The target was a glutathione S-transferase domain protein from Cyanobacteriota, possibly a single domain of it. The site combined its N-terminal loop with an exposed strand and neighbouring residues.

Target sequence: MEAITMELLYRIAPVADVHAAKAQGYFESADLAAEGFIHCSFLHQVIGVSRRHYAGQQGLVLFSIDPAAVDCEIRVENTSGGTELYPHIYGRVPWAAVKQVYEDTYDQAGMFTLPVELR

The binder was a nanobody, with three binding loops (CDR1 to CDR3) on a supporting framework.

Starting sequence: QVQLQESGGGLVQAGGSLRLSCAASGRTISDLHNGWFRQAPGKEREFVAAIVANGKMLYDADSVKGRFAISRDNAKNTVYLQMNSLKPEDTAVYYCAAARRSGFLVGEGDFDYWGQGTQVTVSS

Folding the sequences together gives this model.
């Protein structure tokens, strides 16, 4: 029998917010305060999110989240009115749930891109 | 080998509620991802809801969001679909499904095991 595995979740965030999360032991964001959940992505959705919500921004990193280590409910749902379902974390993300931080997130033209390891 | 058997279907008035059950045997349901699909006559089978093996991540199709809820009772080895505020458009054969592997759990190709289906008919 193959072991059960879960897709990792991904979050784009300013590098300063990730540093703060590591120092304080959890990640939180303005969307958590405003909407009650943190917007996340599956891997294949990351680039689309970067274009829609982060166009023209610099200083962003990508981090992966192990959903099994998250303390709160995760719902894969459509709250934006589009056609895709996105994972939403209904609480803070413990730093222990962060699997990897990727900082190689821009190409030579300055466009957000997937880190080499994730291609 | 996993055997899945749905029950709880039937005829219900629009606005009503039903709870579908899916009894599993041969494997513990908490070792699997579980889902519900439905198929109306002449249509493709479509995703309804799913829950990952550890229970922490839930999936809802947009068409049923806020009205249907998937849940499990691990002690009874049973998956449920609570259906509220039923509409005639919800009329379909409902299938329980289970998956051994990860995936996005919204496509029928993501699921390895299937029940035989239970009919839900919603009258106006």
């Amino acid at each position: 029998m193959e072991a059960i595995t879960m897709e990792l979740l991904y979050r784009i965030a300013p590098v300063a917010d990730v540093h703060a999360a590591k120092a304080q032991g959890y990640f939180e964001s303005a969307d958590l305060a405003a909407e009650g959940f943190i917007h996340c992505s599956f891997l294949h959705q990351v680039i689309g999110v970067s274009r829609r919500h982060y166009a023209g921004q610099q200083g962003l990193v990508l981090f992966s989240i192990d959903p099994a280590a998250v303390d709160c409910e995760i719902r894969v749902e459509n709250t934006s009115g589009g056609t895709e379902l996105y994972p939403h974390i209904y609480g803070r993300v413990p730093w222990a749930a962060v699997k990897q931080v990727y900082e190689d997130t821009y190409d030579q033209a300055g466009m957000f891109t997937l880190p080499v390891e994730l291609r | 080998q996993v055997q899945l058997q749905e029950s709880g279907g039937g005829l219900v008035q629009a606005g009503g509620s039903l709870r579908l059950s899916c009894a599993a045997s041969g494997r513990t349901i908490s070792d699997l991802h579980n889902g519900w699909f439905r198929q109306a006559p002449g249509k493709e089978r479509e995703f309804v809801a799913a829950i990952v093996a550890n229970g922490k991540m839930l999936y809802d199709a947009d068409s049923v969001k806020g009205r249907f809820a998937i849940s499990r009772d691990n002690a009874k080895n049973t998956v449920y679909l609570q259906m509220n505020s039923l509409k005639p458009e919800d009329t379909a054969v409902y299938y329980c499904a289970a998956a051994r592997r990860s995936g996005f759990l919204v496509g029928e190709g993501d699921f390895d095991y299937w029940g035989q289906g239970t009919q839900v008919t919603v009258s106006s």

All structures and binding outcomes here were predicted by computer, not measured. Each mutant was made from the running best, initially the starting design, and compared with it. Every change was in the binder.

## Mutant 1: Y59V and S102H

Y59V in CDR2 and S102H in CDR3 were predicted to diminish binding greatly. Y59 had rested against target F42 and V76, while S102 had touched target M6 and hydrogen-bonded to T5. The mutant could not be placed reliably, so the lost aromatic ring and lost serine hydroxyl were only possible causes.

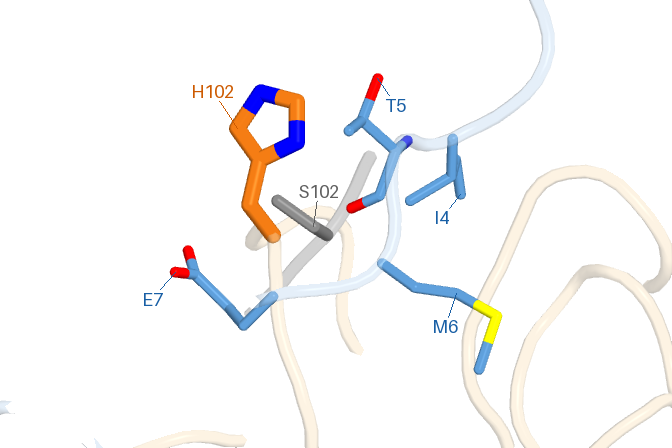
S102H beside target I4, T5, M6 and E7, with the old side chain gray, the new one orange and target residues blue. The close-ups each come from a single predicted structure, whose polar contacts are dashed; a bond that most other predictions lack is treated as absent in the text.

## Mutant 2: G55I and S102W

With G55I in CDR2 and S102W in CDR3, the mutant ranked better and became the running best. Where glycine had made no steady contact, I55 met target M6, P67 and A68. W102 gave up serine's hydrogen bond but spread across target T5, M6, E7 and P67. Burying more nonpolar surface probably outweighed the hydrogen bonds lost here and elsewhere.

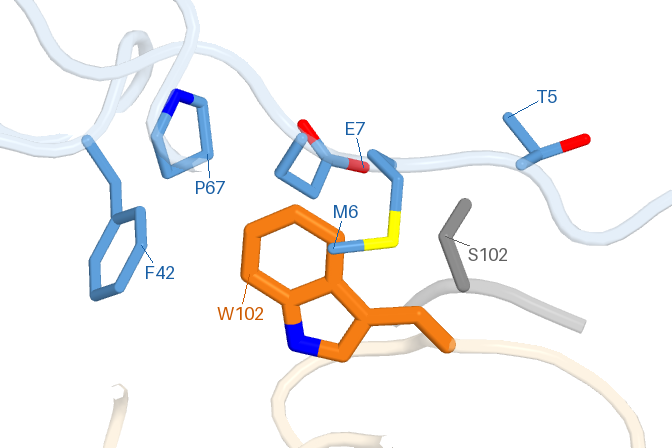
S102W among target T5, M6, E7, F42 and P67.

## Mutant 3: I55L and Y59R

The CDR2 pair I55L and Y59R was strongly disfavored by the calculation. I55 had fitted against target M6, P67 and A68, and Y59 against V76, but no dependable complex emerged for their replacements. A charge may have suited this nonpolar surface poorly, as may leucine's different branching.

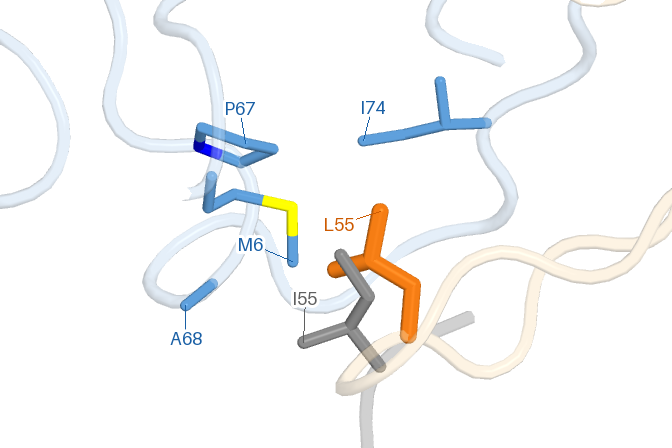
I55L near target M6, P67, A68 and I74.

## Mutant 4: L58Q and F104L

The predicted effect of L58Q in CDR2 and F104L in CDR3 was positive, and both were carried forward. Q58 kept the backbone hydrogen bonds to target I74 and V76, a strand-like pairing that many side chains allow. L104 still touched target F42 and H44 but left E7, while binder Y59 regained target F42. The smaller leucine perhaps let its neighbours settle better.

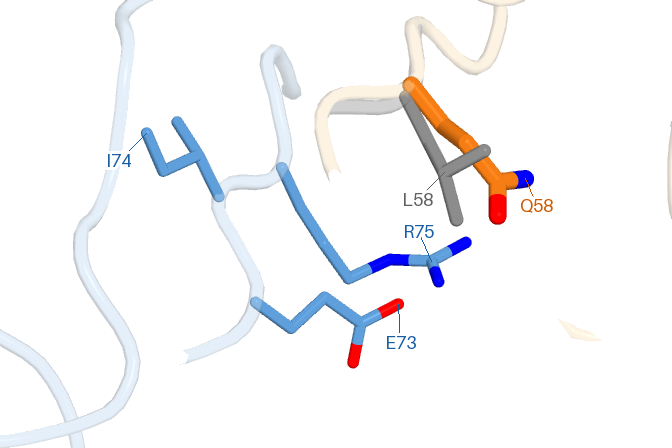
L58Q alongside target E73, I74 and R75.

## Mutant 5: M57L and G103N

Combining M57L in CDR2 with G103N in CDR3 was expected to give a far weaker binder. M57 had nestled against target F42 and I74, and G103 had grazed E7. With no trustworthy structure for the mutant, one could only suspect that methionine's reach or glycine's backbone freedom mattered.

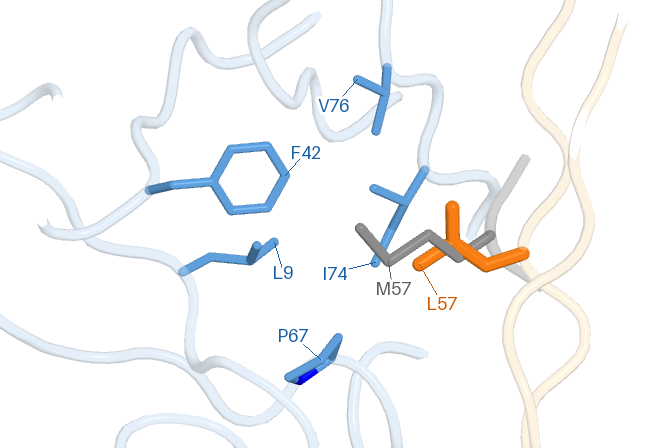
M57L among target L9, F42, P67, I74 and V76.

## Mutant 6: V52K and R100Y

V52K in CDR2 with R100Y in CDR3 ranked far worse. V52 had lightly touched target M6, and R100 had formed a salt bridge with target E2. The new arrangement was uncertain, but lysine would bring a charge near methionine, and tyrosine could not preserve the ion pair.

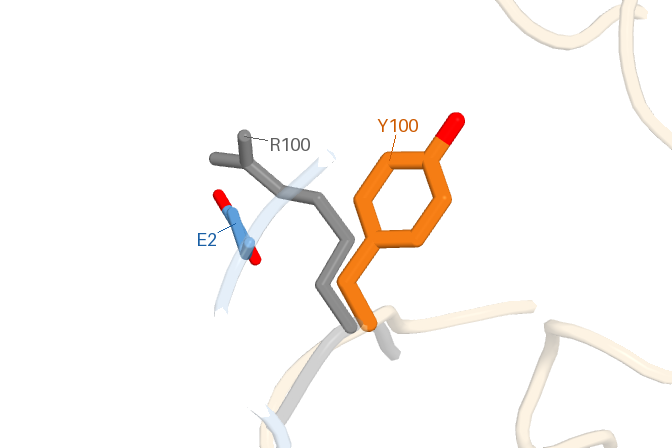
R100Y next to target E2.

## Mutant 7: R100T and F111Y

The CDR3 changes R100T and F111Y were predicted to boost binding, and both joined the running best. T100 traded the salt bridge for a hydrogen bond and close contact with target E2, and its backbone hydrogen-bonded to target T5. Binder R27 and H33 also gained hydrogen bonds to the target backbone, at E2 and T5 respectively.

Position 111 had no steady contact before or after. A closer fit around the short threonine was therefore plausible, although its contribution was not isolated.

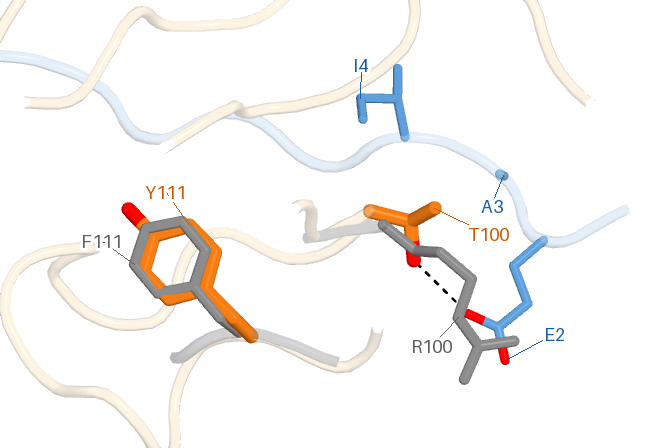
R100T and F111Y with target E2, A3 and I4.

## Mutant 8: L104F and V106L

The calculation disfavored L104F and V106L, both in CDR3. Previously marginal positions now made fuller contact, F104 with target E7, F42 and H44, and L106 with target L85. However, binder R27 and H33 lost their hydrogen bonds, and M57 left target V76. Extra bulk here may have disturbed more useful contacts elsewhere.

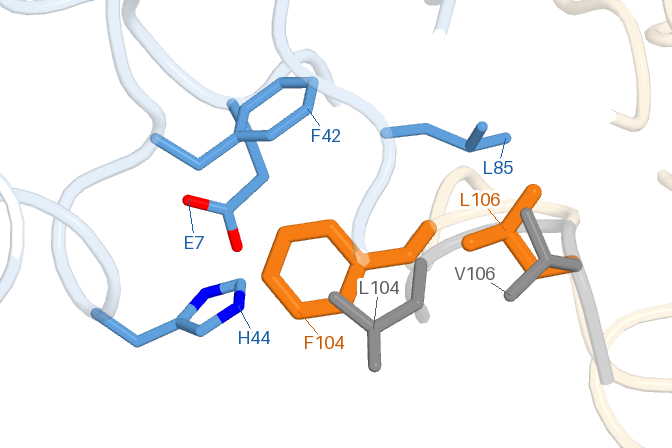
L104F and V106L beside target E7, F42, H44 and L85.

## Mutant 9: V52I and R101W

For V52I in CDR2 and R101W in CDR3, the predicted effect was strongly negative. V52 had leaned on target M6, whereas R101 had only brushed T5. Either larger side chain might have crowded the N-terminal loop, but no reliable structure was available to show this.

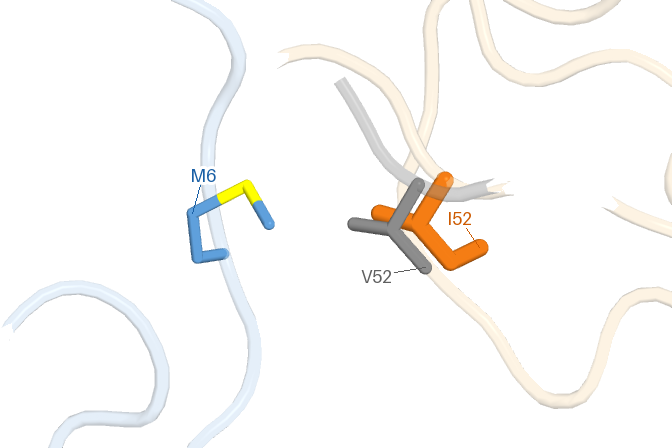
V52I next to target M6.

## Mutant 10: Y59K and W102G

A mutant carrying Y59K in CDR2 and W102G in CDR3 ranked far worse. Y59 had covered target V76, and W102 had lain against target M6 and E7 while its backbone bonded to T5. No convincing complex was found, plausibly because two aromatic surfaces disappeared at once.

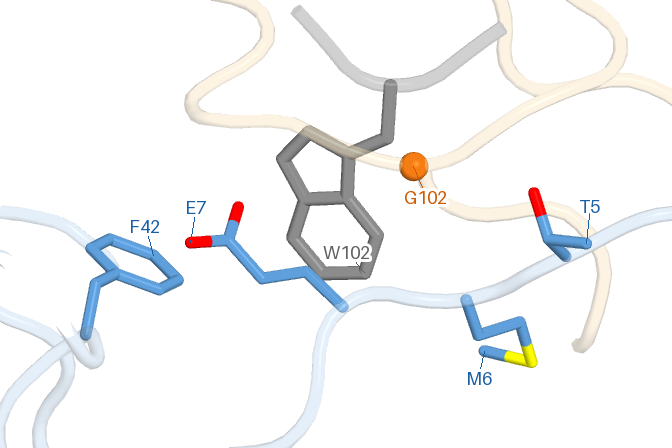
W102G with target T5, M6, E7 and F42.

## Mutant 11: D31Y and L32Y

In CDR1, D31Y and L32Y were predicted to diminish binding. Both positions merely skimmed target I4, before and after. Meanwhile, binder R27 and H33 lost their hydrogen bonds, and V52 its contact with target M6. The rings apparently unsettled their neighbours while adding little themselves.

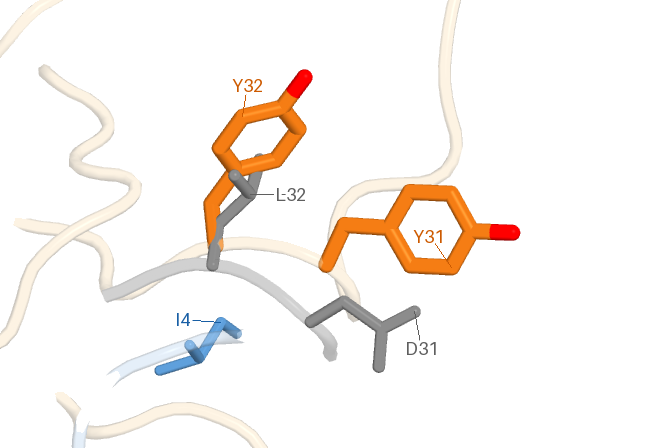
D31Y and L32Y near target I4.

## Mutant 12: G26L and Y59I

G26L in CDR1 together with Y59I in CDR2 was heavily disfavored by the calculation. Position 26 still had no steady contact, and I59 retained target V76. The losses lay elsewhere: binder R27 and T100 lost interactions with target E2, and M57 with V76. Removing either tyrosine's ring or glycine's flexibility could have shifted the fit.

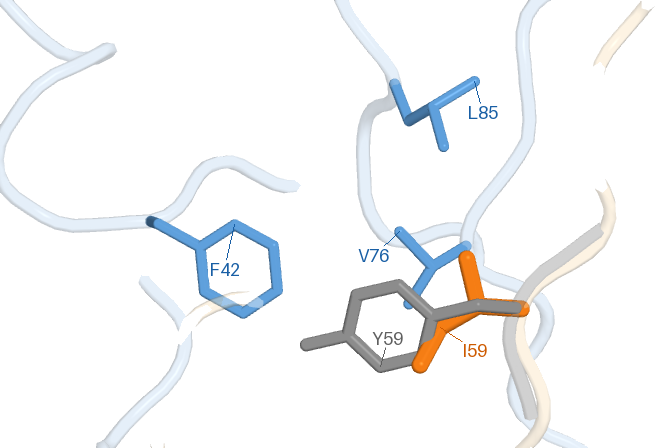
Y59I among target F42, V76 and L85.

## Mutant 13: L104S and E108P

With L104S and E108P in CDR3, the mutant was expected to be a stronger binder, and both changes were kept. Serine gave up leucine's faint contact with target H44, and position 108 had no steady partner in either form. The contacts did not explain the gain, though proline may have stiffened the loop.

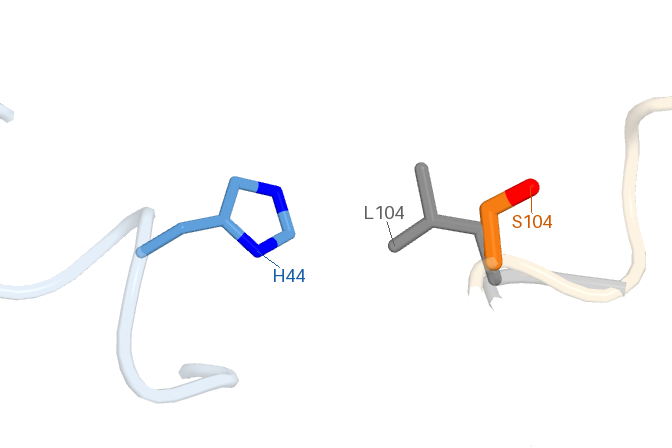
L104S with target H44.

## Mutant 14: L32R and T100A

L32R in CDR1 plus T100A in CDR3 ranked worse. R32 replaced a glancing contact at target I4 with a hydrogen bond to the E2 backbone, but binder R27 lost its own bond there. A100 preserved the backbone bonds to target T5 without threonine's packing against E2 and I4, suggesting that the side chain also contributed.

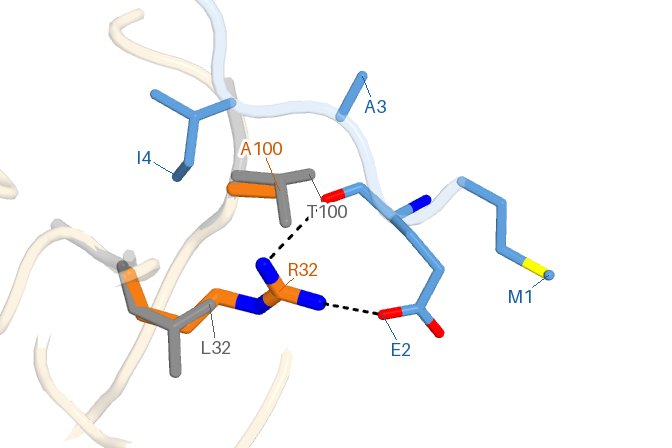
T100A and L32R beside target M1, E2, A3 and I4.

## Mutant 15: R27E and K56N

R27E in CDR1 and K56N in CDR2 had a negative predicted effect. E27 touched target M1 but lacked arginine's hydrogen bond to the E2 backbone. N56 kept its backbone pairing with target I74 and added contact with E73. Placing an acid near the acidic E2 was a plausible cost.

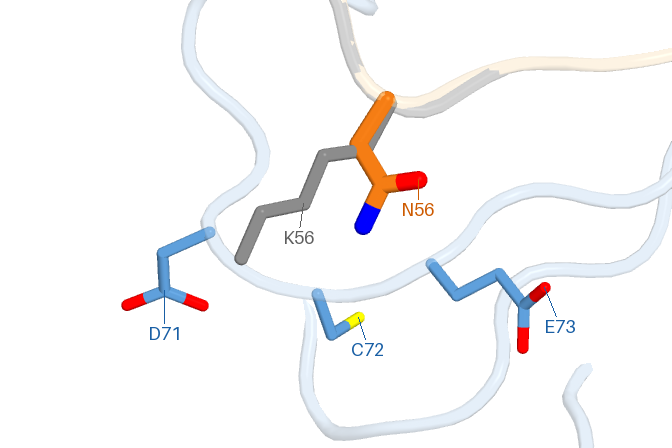
K56N alongside target D71, C72 and E73.

## Mutant 16: I55V and W102R

I55V in CDR2 and W102R in CDR3 were predicted to diminish binding sharply. The shorter V55 held target M6 and A68 but no longer reached P67. R102 also left P67 and only grazed T5, M6 and E7, where tryptophan had made firm contact. Binder R27 and H33 lost their hydrogen bonds too, consistent with a looser hold on the N-terminal loop.

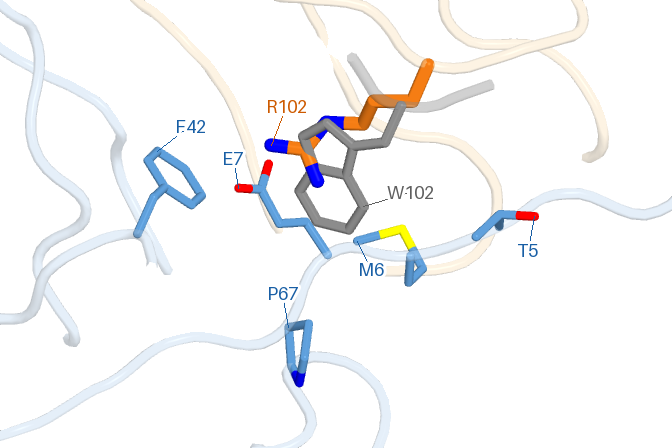
W102R among target T5, M6, E7, F42 and P67.

## The final design

Mutant 13 was the overall best, ranking far better than the start with a confidently predicted interface. It carried G55I, L58Q, R100T, S102W, L104S, E108P and F111Y.

Final sequence: QVQLQESGGGLVQAGGSLRLSCAASGRTISDLHNGWFRQAPGKEREFVAAIVANIKMQYDADSVKGRFAISRDNAKNTVYLQMNSLKPEDTAVYYCAAATRWGSLVGPGDYDYWGQGTQVTVSS

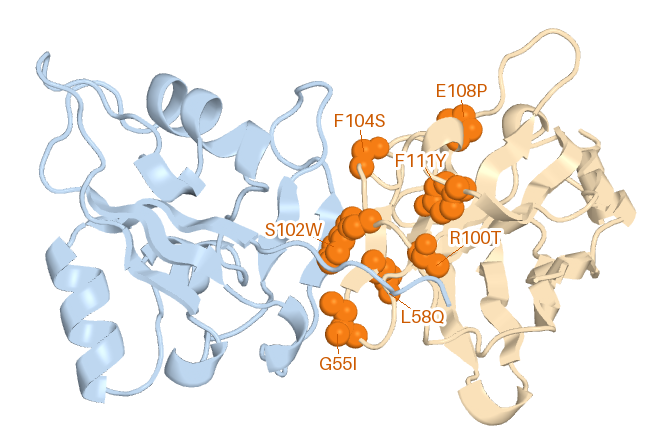
The final complex, with the target pale blue, the binder pale orange and side chains that differ from the start as orange spheres.

## What the target wanted

Because changes came in pairs, preferences at single positions remained inferences. Around target M6 and P67, the predictions favored well-fitted nonpolar side chains: isoleucine at binder position 55 and tryptophan at 102. Along target E2 to T5, they favored a compact threonine at 100, supported by hydrogen bonds from binder R27 and H33.

At the target strand, binder positions 56, 58 and 60 supplied backbone pairing with I74 and V76, while flexible M57 and aromatic Y59 covered target F42 and V76. Framework D60 and K65, never varied, offered opposite charges to target R75 and E77.

The predictions favored a small side chain at binder position 104. They disfavored pairs that replaced Y59, M57 or V52, put an acid at 27, or added bulk at 31 and 32 or at 104 and 106. New peripheral contacts did not pay off in the calculation when hydrogen bonds to the target's N-terminal backbone were lost.